Student: A tyrosine sits in a loop at this site, near a phenylalanine on a helix. The target is large ribosomal subunit protein uL6 from Legionella pneumophila: MSRVAKAPVIHSANVEVTFVDGVITVKGPKGILTQKINKLVNIQHSKESNKLEFSPASNDPMGWAQAGTARALVRNMVQGVTEGYTVTLELVGVGYRAQSKDKSISLSLGYSHSIEYDLPKGVTVETPNNTTILLKGVDKQVLGQIASEIRAFRPPEPYKGKGVKYAGEQIVRKEAKKK

The starting design is a 67-residue minibinder: EEERSREEERDEEFEAFLYQQLQAMAPLLRMYRRNGGNDPESRRKFLYYLYQFFKGEAEEFERRRQQ

The two are predicted to dock like this:
């Protein structure tokens, strides 16, 4: 039985990792992220090999599950501060459009007015065309939250598929109903 | 008995409209909590924005139903 949740997380030499009082800080070329780690998880940082290993801190039955969760979070943090993340949304429907602004995005989603959605620091948006939104940043959790919030204004409806969807999302459609 | 049936039937179009407004409220609230200022002026601006947002939606809903 492995005492390490899956494989170690490997980081590049330009990523600095500290773990103090249950809080891990990951600093890389694109930014810095901080995350509180579940007390059931032990993290071992091998600075010589740039490896982070995750294991249960106790005999609690949930220790391995929590170690796996922590590994996934930290892997995402390392990737985020190294390469960054992009989440892509697509707008489906006549008249639905998006326009990026410096600190926000304007959404025309069938409401009586455009929605001005403010973006937090560290998140940028691009609109390569008026039906595609690229959300970029180092924090995968924040990007996912923002993407889900934008989608929530108009989730894809089942008949015509109109709405905001994640790129590659398959929408189960019902057949079109006559009026 | 037909009058009672009408009084007991739910207005599905109106309820769908209400659920759509609640659907929009959640991401707006999360945006405010993430990015909004914590001073009284910022709170007043957000409340006014919400008022204008839902007033516009209500007016459009009524306009469509009168067609």
């Amino acid at each position: 039985m492995s005492r390490v949740a899956k494989a170690p997380v490997i980081h590049s030499a330009n990523v600095e990792v500290t773990f103090v009082d249950g809080v891990i800080t990951v600093k890389g070329p694109k930014g810095i992220l901080t995350q509180k780690i579940n007390k059931l998880v032990n993290i071992q940082h091998s600075k010589e090999s740039n490896k982070l290993e995750f294991s249960p801190a106790s005999n609690d039955p949930m220790g391995w599950a929590q170690a796996g969760t922590a590994r996934a979070l930290v892997r995402n943090m390392v990737q985020g501060v190294t390469e960054g993340y992009t989440v892509t949304l697509e707008l489906v429907g006549v008249g639905y459009r998006a326009q990026s602004k410096d600190k926000s995005i304007s959404l025309s989603l069938g409401y009586s007015h455009s929605i001005e959605y403010d973006l937090p620091k560290g998140v940028t948006v691009e609109t390569p065309n008026n039906t595609t939104i690229l959300l970029k940043g180092v924090d995968k959790q924040v990007l996912g939250q923002i993407a889900s919030e934008i989608r929530a204004f108009r989730p894809p409806e089942p008949y015509k598929g109109k709405g905001v969807k994640y790129a590659g999302e398959q929408i189960v459609r019902k057949e079109a109903k006559k009026k | 008995e037909e009058e009672r049936s009408r009084e007991e039937e739910r207005d599905e179009e109106f309820e769908a409209f209400l659920y759509q407004q609640l659907q929009a409220m959640a991401p707006l609230l999360r945006m405010y909590r993430r990015n909004g200022g914590n001073d009284p002026e910022s709170r007043r601006k957000f409340l006014y924005y919400l008022y204008q947002f839902f007033k516009g939606e209500a007016e459009e809903f009524e306009r469509r139903r009168q067609q």

How should I read what follows?

Tutor: All structures and outcomes here are computed predictions, and none is a measurement. That tyrosine is Tyr111 and the phenylalanine is Phe153. Residues we discuss above 100 belong to the target, and the rest to the binder. Each design is compared with the template, the best one so far.

Student: What happens with Ala24 to Gln, in the binder's first helix?

Tutor: It gives a predicted loss. Ala24 lies against the target's Tyr111 and Phe153, whereas the Gln design cannot be placed reliably. A polar amide may be a poor partner for those aromatic rings.

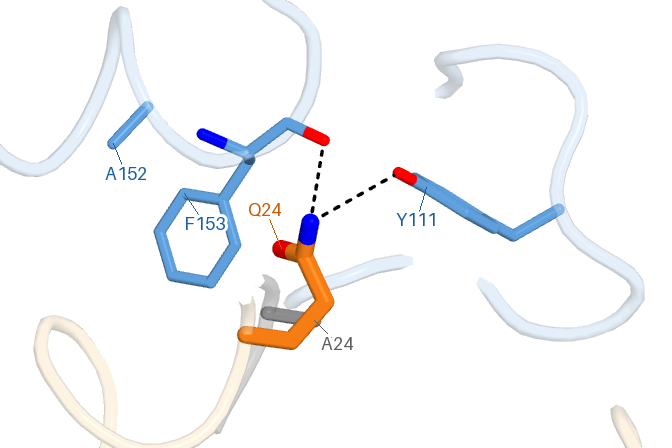
Ala24 to Gln near Tyr111, Ala152 and Phe153, with the old side chain gray, the new one orange and target residues blue. Only one of the repeated predictions is pictured each time, with dashes for its possible hydrogen bonds; only those that persist from model to model count as bonds in the text.

Student: And Glu2 to Arg, Pro27 to Val and Gln52 to Arg together?

Tutor: The modelled interaction gets stronger, and this becomes the template. Val27 keeps proline's contacts with Glu149 and Phe153 and trades Ala152 for Tyr117. Positions 2 and 52 make no lasting contact before or after. Valine plausibly helps by adding nonpolar contact and restoring a backbone NH to the helix, but its effect isn't isolated.

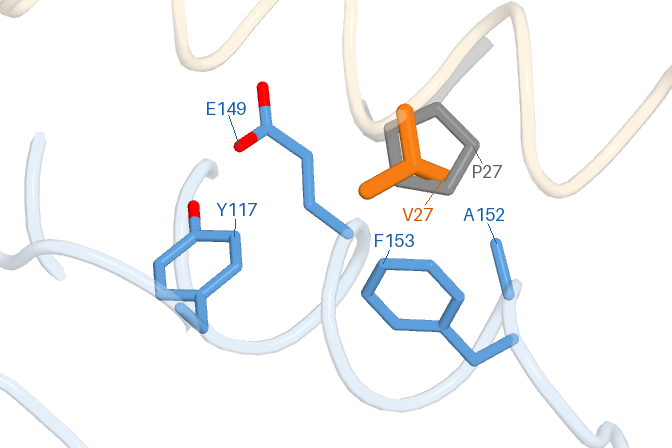
Pro27 to Val near Tyr117, Glu149, Ala152 and Phe153.

Student: What about Glu57 to Asn, in the second helix?

Tutor: Predicted affinity rises, so Asn57 is carried forward. Glu57 touches Tyr111 and hydrogen-bonds to Ser112. Asn57 keeps Tyr111 and a bond to Ser112's backbone, and now rests against that serine, though other bonds to it drop away. A shorter, neutral side chain may fit this loop more comfortably.

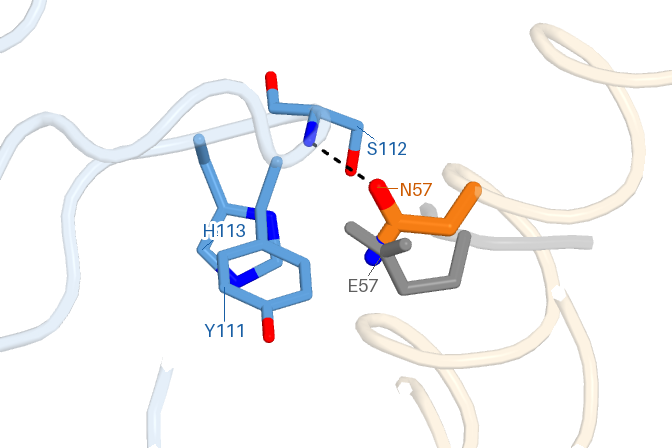
Glu57 to Asn near Tyr111, Ser112 and His113.

Student: How does Ala24 to Pro with Met31 to Phe fare?

Tutor: It comes out far behind in the prediction. In the template, Ala24 meets the aromatic pair and Met31 lies along Tyr117 and Asp118; the variant has no trustworthy binding geometry. Proline could disrupt the helix, or a rigid ring could fit worse than flexible methionine.

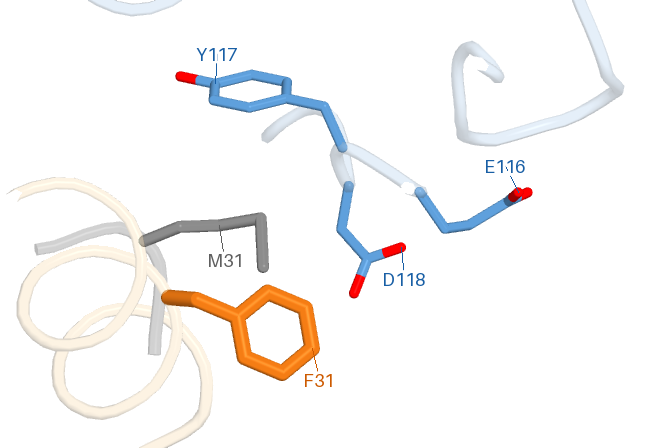
Met31 to Phe, overlaid on the template's pose, near Glu116, Tyr117 and Asp118.

Student: What do Gly36 to Tyr and Glu60 to Gln do?

Tutor: They bring a predicted gain, and both enter the template. Neither old residue holds a contact. Now Tyr36, in the loop between the binder's helices, leans against Asp118 and hydrogen-bonds to it, while Gln60 reaches Ser112. Extending the interface at both ends may outweigh contacts lost at binder positions 20, 21 and 23.

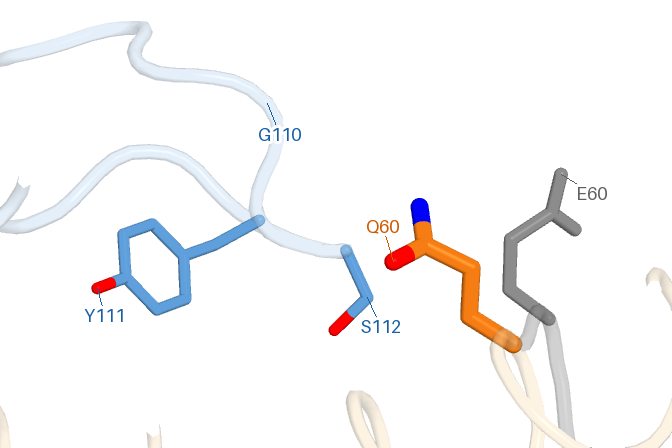
Glu60 to Gln near Gly110, Tyr111 and Ser112.

Student: Suppose Glu1 goes to Pro and Arg34 to His?

Tutor: Predicted affinity falls sharply. Arg34, in the first helix, hydrogen-bonds to Tyr117, touches Pro120 and forms a salt bridge with Glu149. Histidine, shorter and mostly neutral, only grazes Pro120. That seems the likelier cause, although Pro1 also gives up Glu1's salt bridge with Lys177.

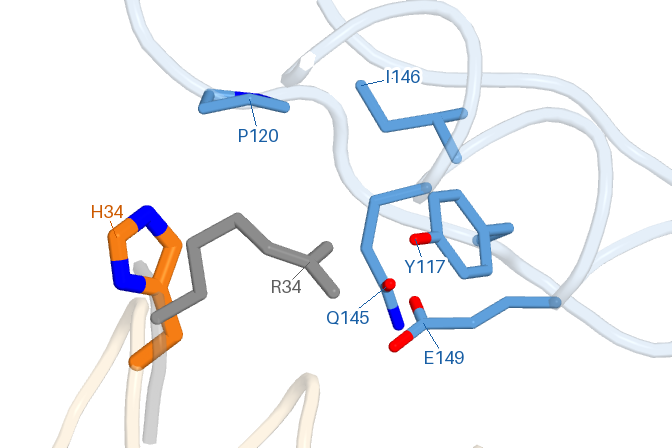
Arg34 to His near Tyr117, Pro120, Gln145, Ile146 and Glu149.

Student: What about Glu1 to Trp, Asn35 to Thr and Phe53 to Tyr?

Tutor: The result is a large predicted loss, with no dependable placement on the target. At stake are Glu1's salt bridge, Asn35's hydrogen bond to the Asp118 backbone, and the second helix's Phe53 against Tyr111 and Ile115. Their separate effects can't be told apart.

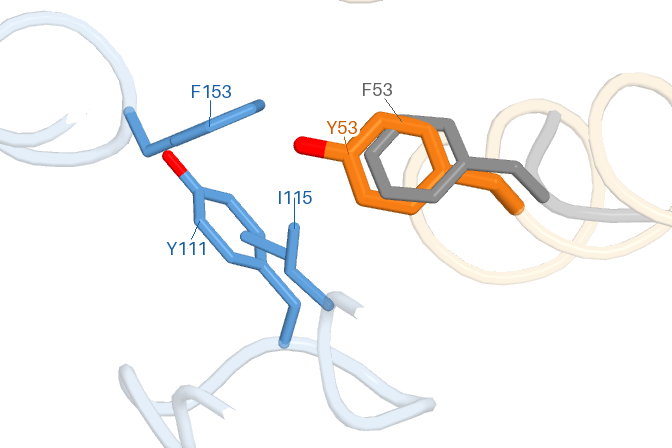
Phe53 to Tyr near Tyr111, Ile115 and Phe153.

Student: And Gln20 to Ile with Phe53 to Tyr?

Tutor: The modelled interaction gets weaker. Gln20, in the first helix, touches Tyr111 and hydrogen-bonds to Arg154; isoleucine has no polar group for that and meets Pro155 instead. Tyr53 keeps Ile115 but loses Tyr111, and Ala24 loses it too. Either the missing amide or the added hydroxyl could be responsible.

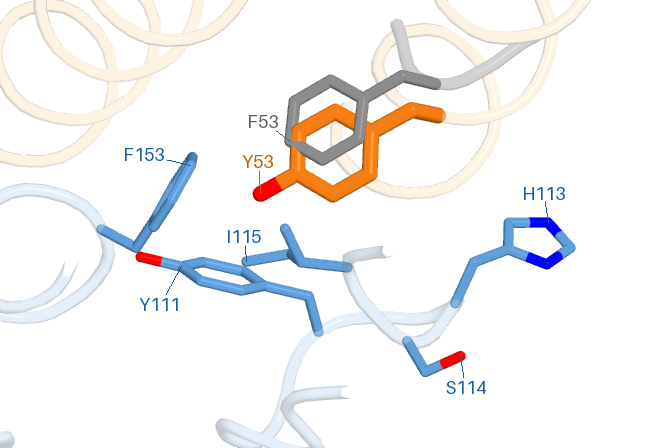
Phe53 to Tyr near Tyr111, His113, Ser114, Ile115 and Phe153.

Student: What does Ala24 to Ile do?

Tutor: It comes out ahead in the prediction and joins the template. Ile24 touches Tyr111 and Phe153 as alanine does, but probably fills the space better, with a nonpolar surface that glutamine cannot match. Gln20 also changes partners, leaving Arg154 to hydrogen-bond with Tyr111 and the backbone of Ala152 and Phe153.

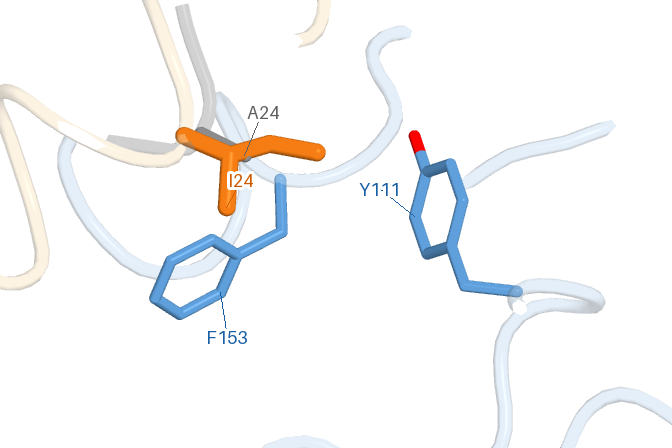
Ala24 to Ile near Tyr111 and Phe153.

Student: How about Gln23 to Lys and Val27 to Arg?

Tutor: The modelled interaction gets much weaker. Gln23 rests against Ala152 and hydrogen-bonds to its backbone, while Lys23 holds no contact. Arg27 keeps Phe153 and gains Ala152 but loses Glu149, despite the opposite charges. Gln20's backbone bonds go too. Long, charged side chains may sit badly against this part of the target's helix.

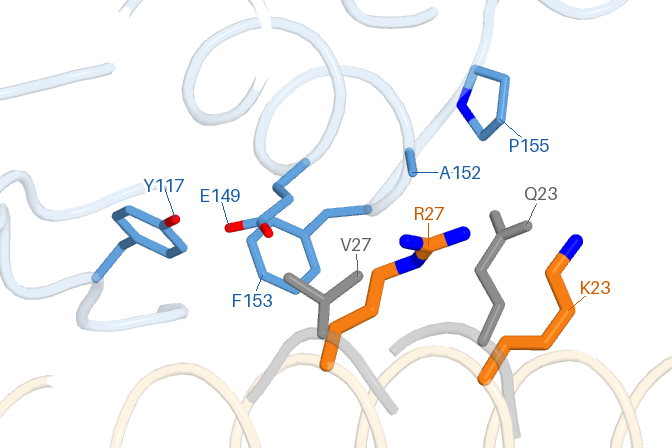
Val27 to Arg and Gln23 to Lys near Tyr117, Glu149, Ala152, Phe153 and Pro155.

Student: And Gln21 to His, in the first helix?

Tutor: Predicted affinity falls. Gln21 only brushes Tyr111, and His21 has no lasting contact. Elsewhere, Gln20 settles against Tyr111 and Tyr49 gains a bond to the Glu116 backbone, so the contacts don't readily explain the result.

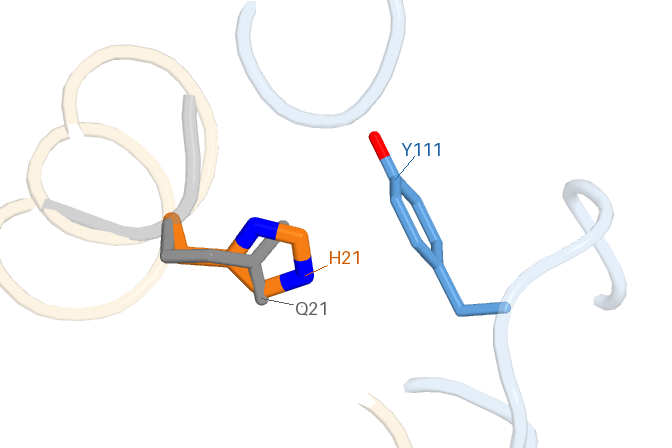
Gln21 to His near Tyr111.

Student: What follows from Gln23 to Asn, Ile24 to Phe and Tyr49 to Pro?

Tutor: A large predicted loss. Asn23 keeps the bond to Ala152's backbone but no longer lies against that residue. Phe24 still meets both rings, yet Gln20's hydrogen bonds vanish, perhaps through crowding. Pro49 loses tyrosine's bond to the Ser114 backbone and may distort the second helix. Any of these could contribute.

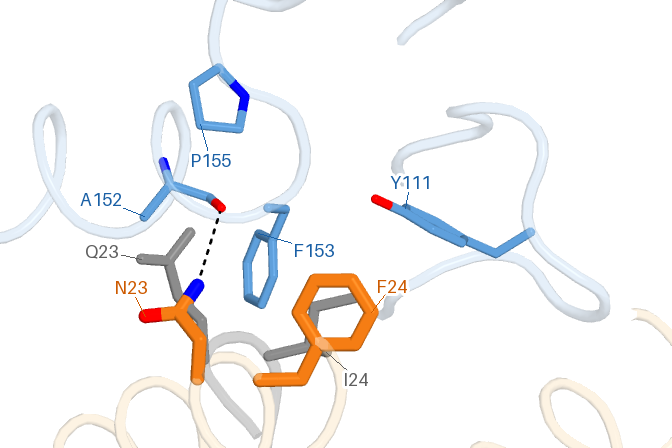
Ile24 to Phe and Gln23 to Asn near Tyr111, Ala152, Phe153 and Pro155.

Student: What about Glu15 to Arg?

Tutor: The prediction is essentially unchanged, and the template stays. Neither side chain at this first-helix position engages the target, which is probably why reversing the charge matters little.

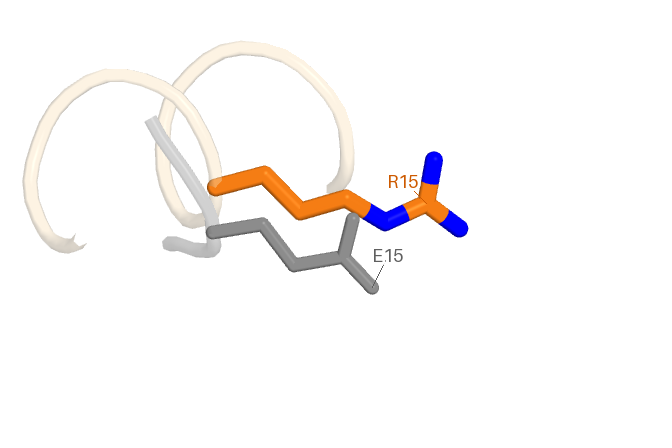
Glu15 to Arg, with no target residue close enough to draw.

Student: And Arg4 to Leu with Gln21 to His?

Tutor: This design comes out behind in the prediction. Position 4, near the binder's N-terminus, makes no lasting contact either way. Here His21 does rest against Tyr111, which glutamine only skims. Since histidine also fares worse alone, it is the likelier cause, though the contacts don't show why.

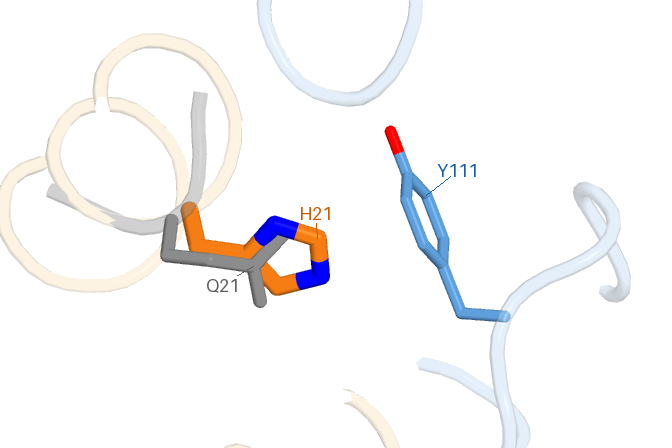
Gln21 to His near Tyr111.

Student: What does Arg43 to Leu do?

Tutor: Predicted affinity holds about level, so Arg43 stays. This second-helix position is clear of the target with either residue, leaving leucine no apparent surface to cover.

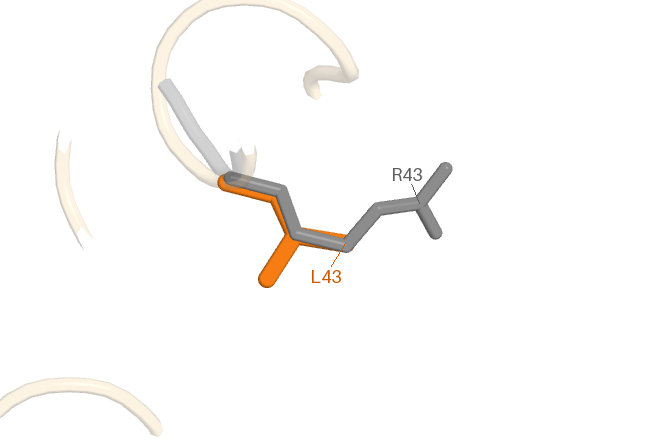
Arg43 to Leu, with no target residue within drawing range.

Student: How about Gln23 to Thr, Arg52 to Lys and Gln60 to Tyr?

Tutor: Together they fall far behind in the prediction. Thr23 loses the bond to Ala152's backbone and hardly reaches it. Arg52 skims Ser112 and His113, and lysine only the latter. Tyr60 loses the bond that Gln60 makes to the Gly110 backbone in this template. Tyr49 and Phe53 also lose contacts, suggesting a looser hold on the target's loop.

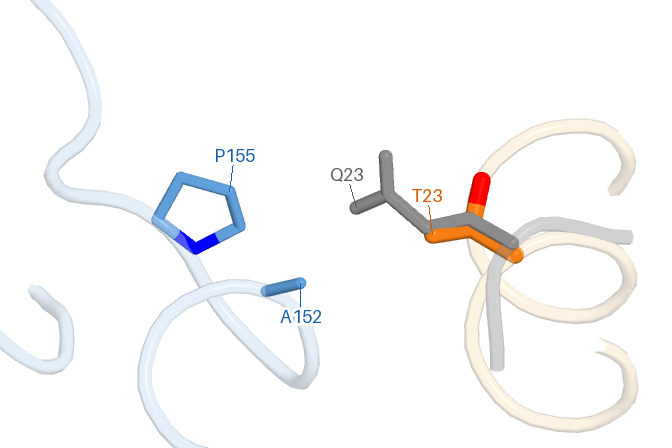
Gln23 to Thr near Ala152 and Pro155.

Student: And Glu12 to Arg?

Tutor: It makes no appreciable difference to the modelled interaction and isn't kept. Position 12, early in the first helix, has no lasting target contact with either charge.

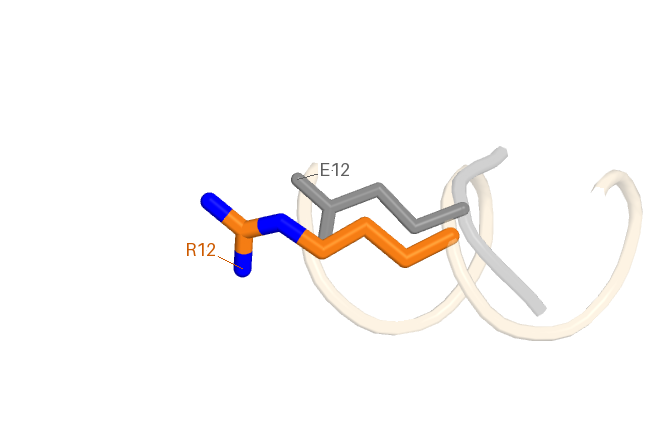
Glu12 to Arg, with no target residue near enough to show.

Student: What happens with Gln23 to Leu and Asn57 to Val?

Tutor: Predicted affinity drops steeply. Leu23 loses Ala152 altogether. Val57 gives up Tyr111 and the hydrogen bonds to Ser112, and just grazes His113. Both mutations replace an amide with a hydrocarbon unable to hydrogen-bond, which plausibly explains the result, though their shares are unknown.

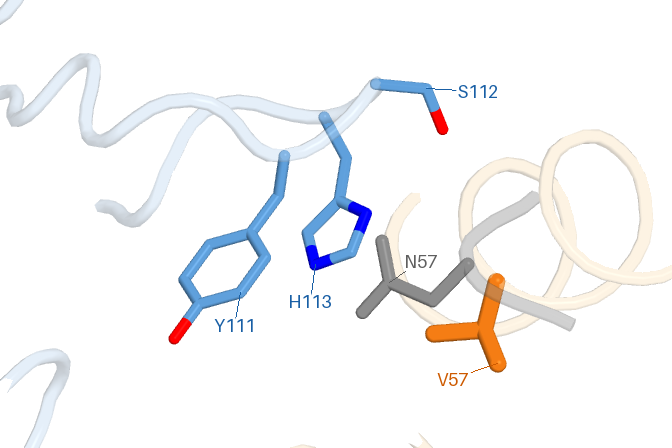
Asn57 to Val near Tyr111, Ser112 and His113.

Student: Which design is best overall?

Tutor: The template reached with Ala24 to Ile, which also carries Arg2, Val27, Tyr36, Arg52, Asn57 and Gln60. It comes out far ahead of the start in the prediction, with a confidently modelled interface. Its sequence is: ERERSREEERDEEFEAFLYQQLQIMAVLLRMYRRNYGNDPESRRKFLYYLYRFFKGNAEQFERRRQQ

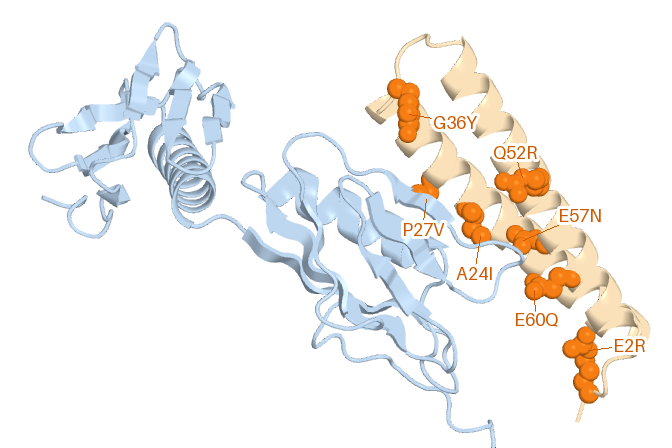
The final complex, with the target pale blue, the binder pale orange and side chains that differ from the start as orange spheres.

Student: So what does this target want from a binder?

Tutor: The predictions favor a nonpolar center against the target's Tyr111 and Phe153, supplied by Ile24, Val27, Leu28 and Phe53, with Met31 along Tyr117. The clearest evidence is at position 24, where isoleucine beats alanine and glutamine does worse.

Around that center, they favor side chains that hydrogen-bond, often to the target's backbone: Gln20 and Gln23 at the helix bearing Ala152, Asn35 and Tyr36 at Asp118, and Tyr49, Asn57 and Gln60 along the loop from Gly110 to Ser114. Arg30 and Arg34 supply positive charge opposite Glu149. Of these, only Asn57 is supported by a single mutation.

They disfavor histidine at 21 and, on evidence from combined mutations, replacing Gln23 or Arg34, putting tyrosine at 53, or introducing proline into the contacting helices. Changing the charge away from the interface, at 12, 15 or 43, leaves predicted affinity much the same.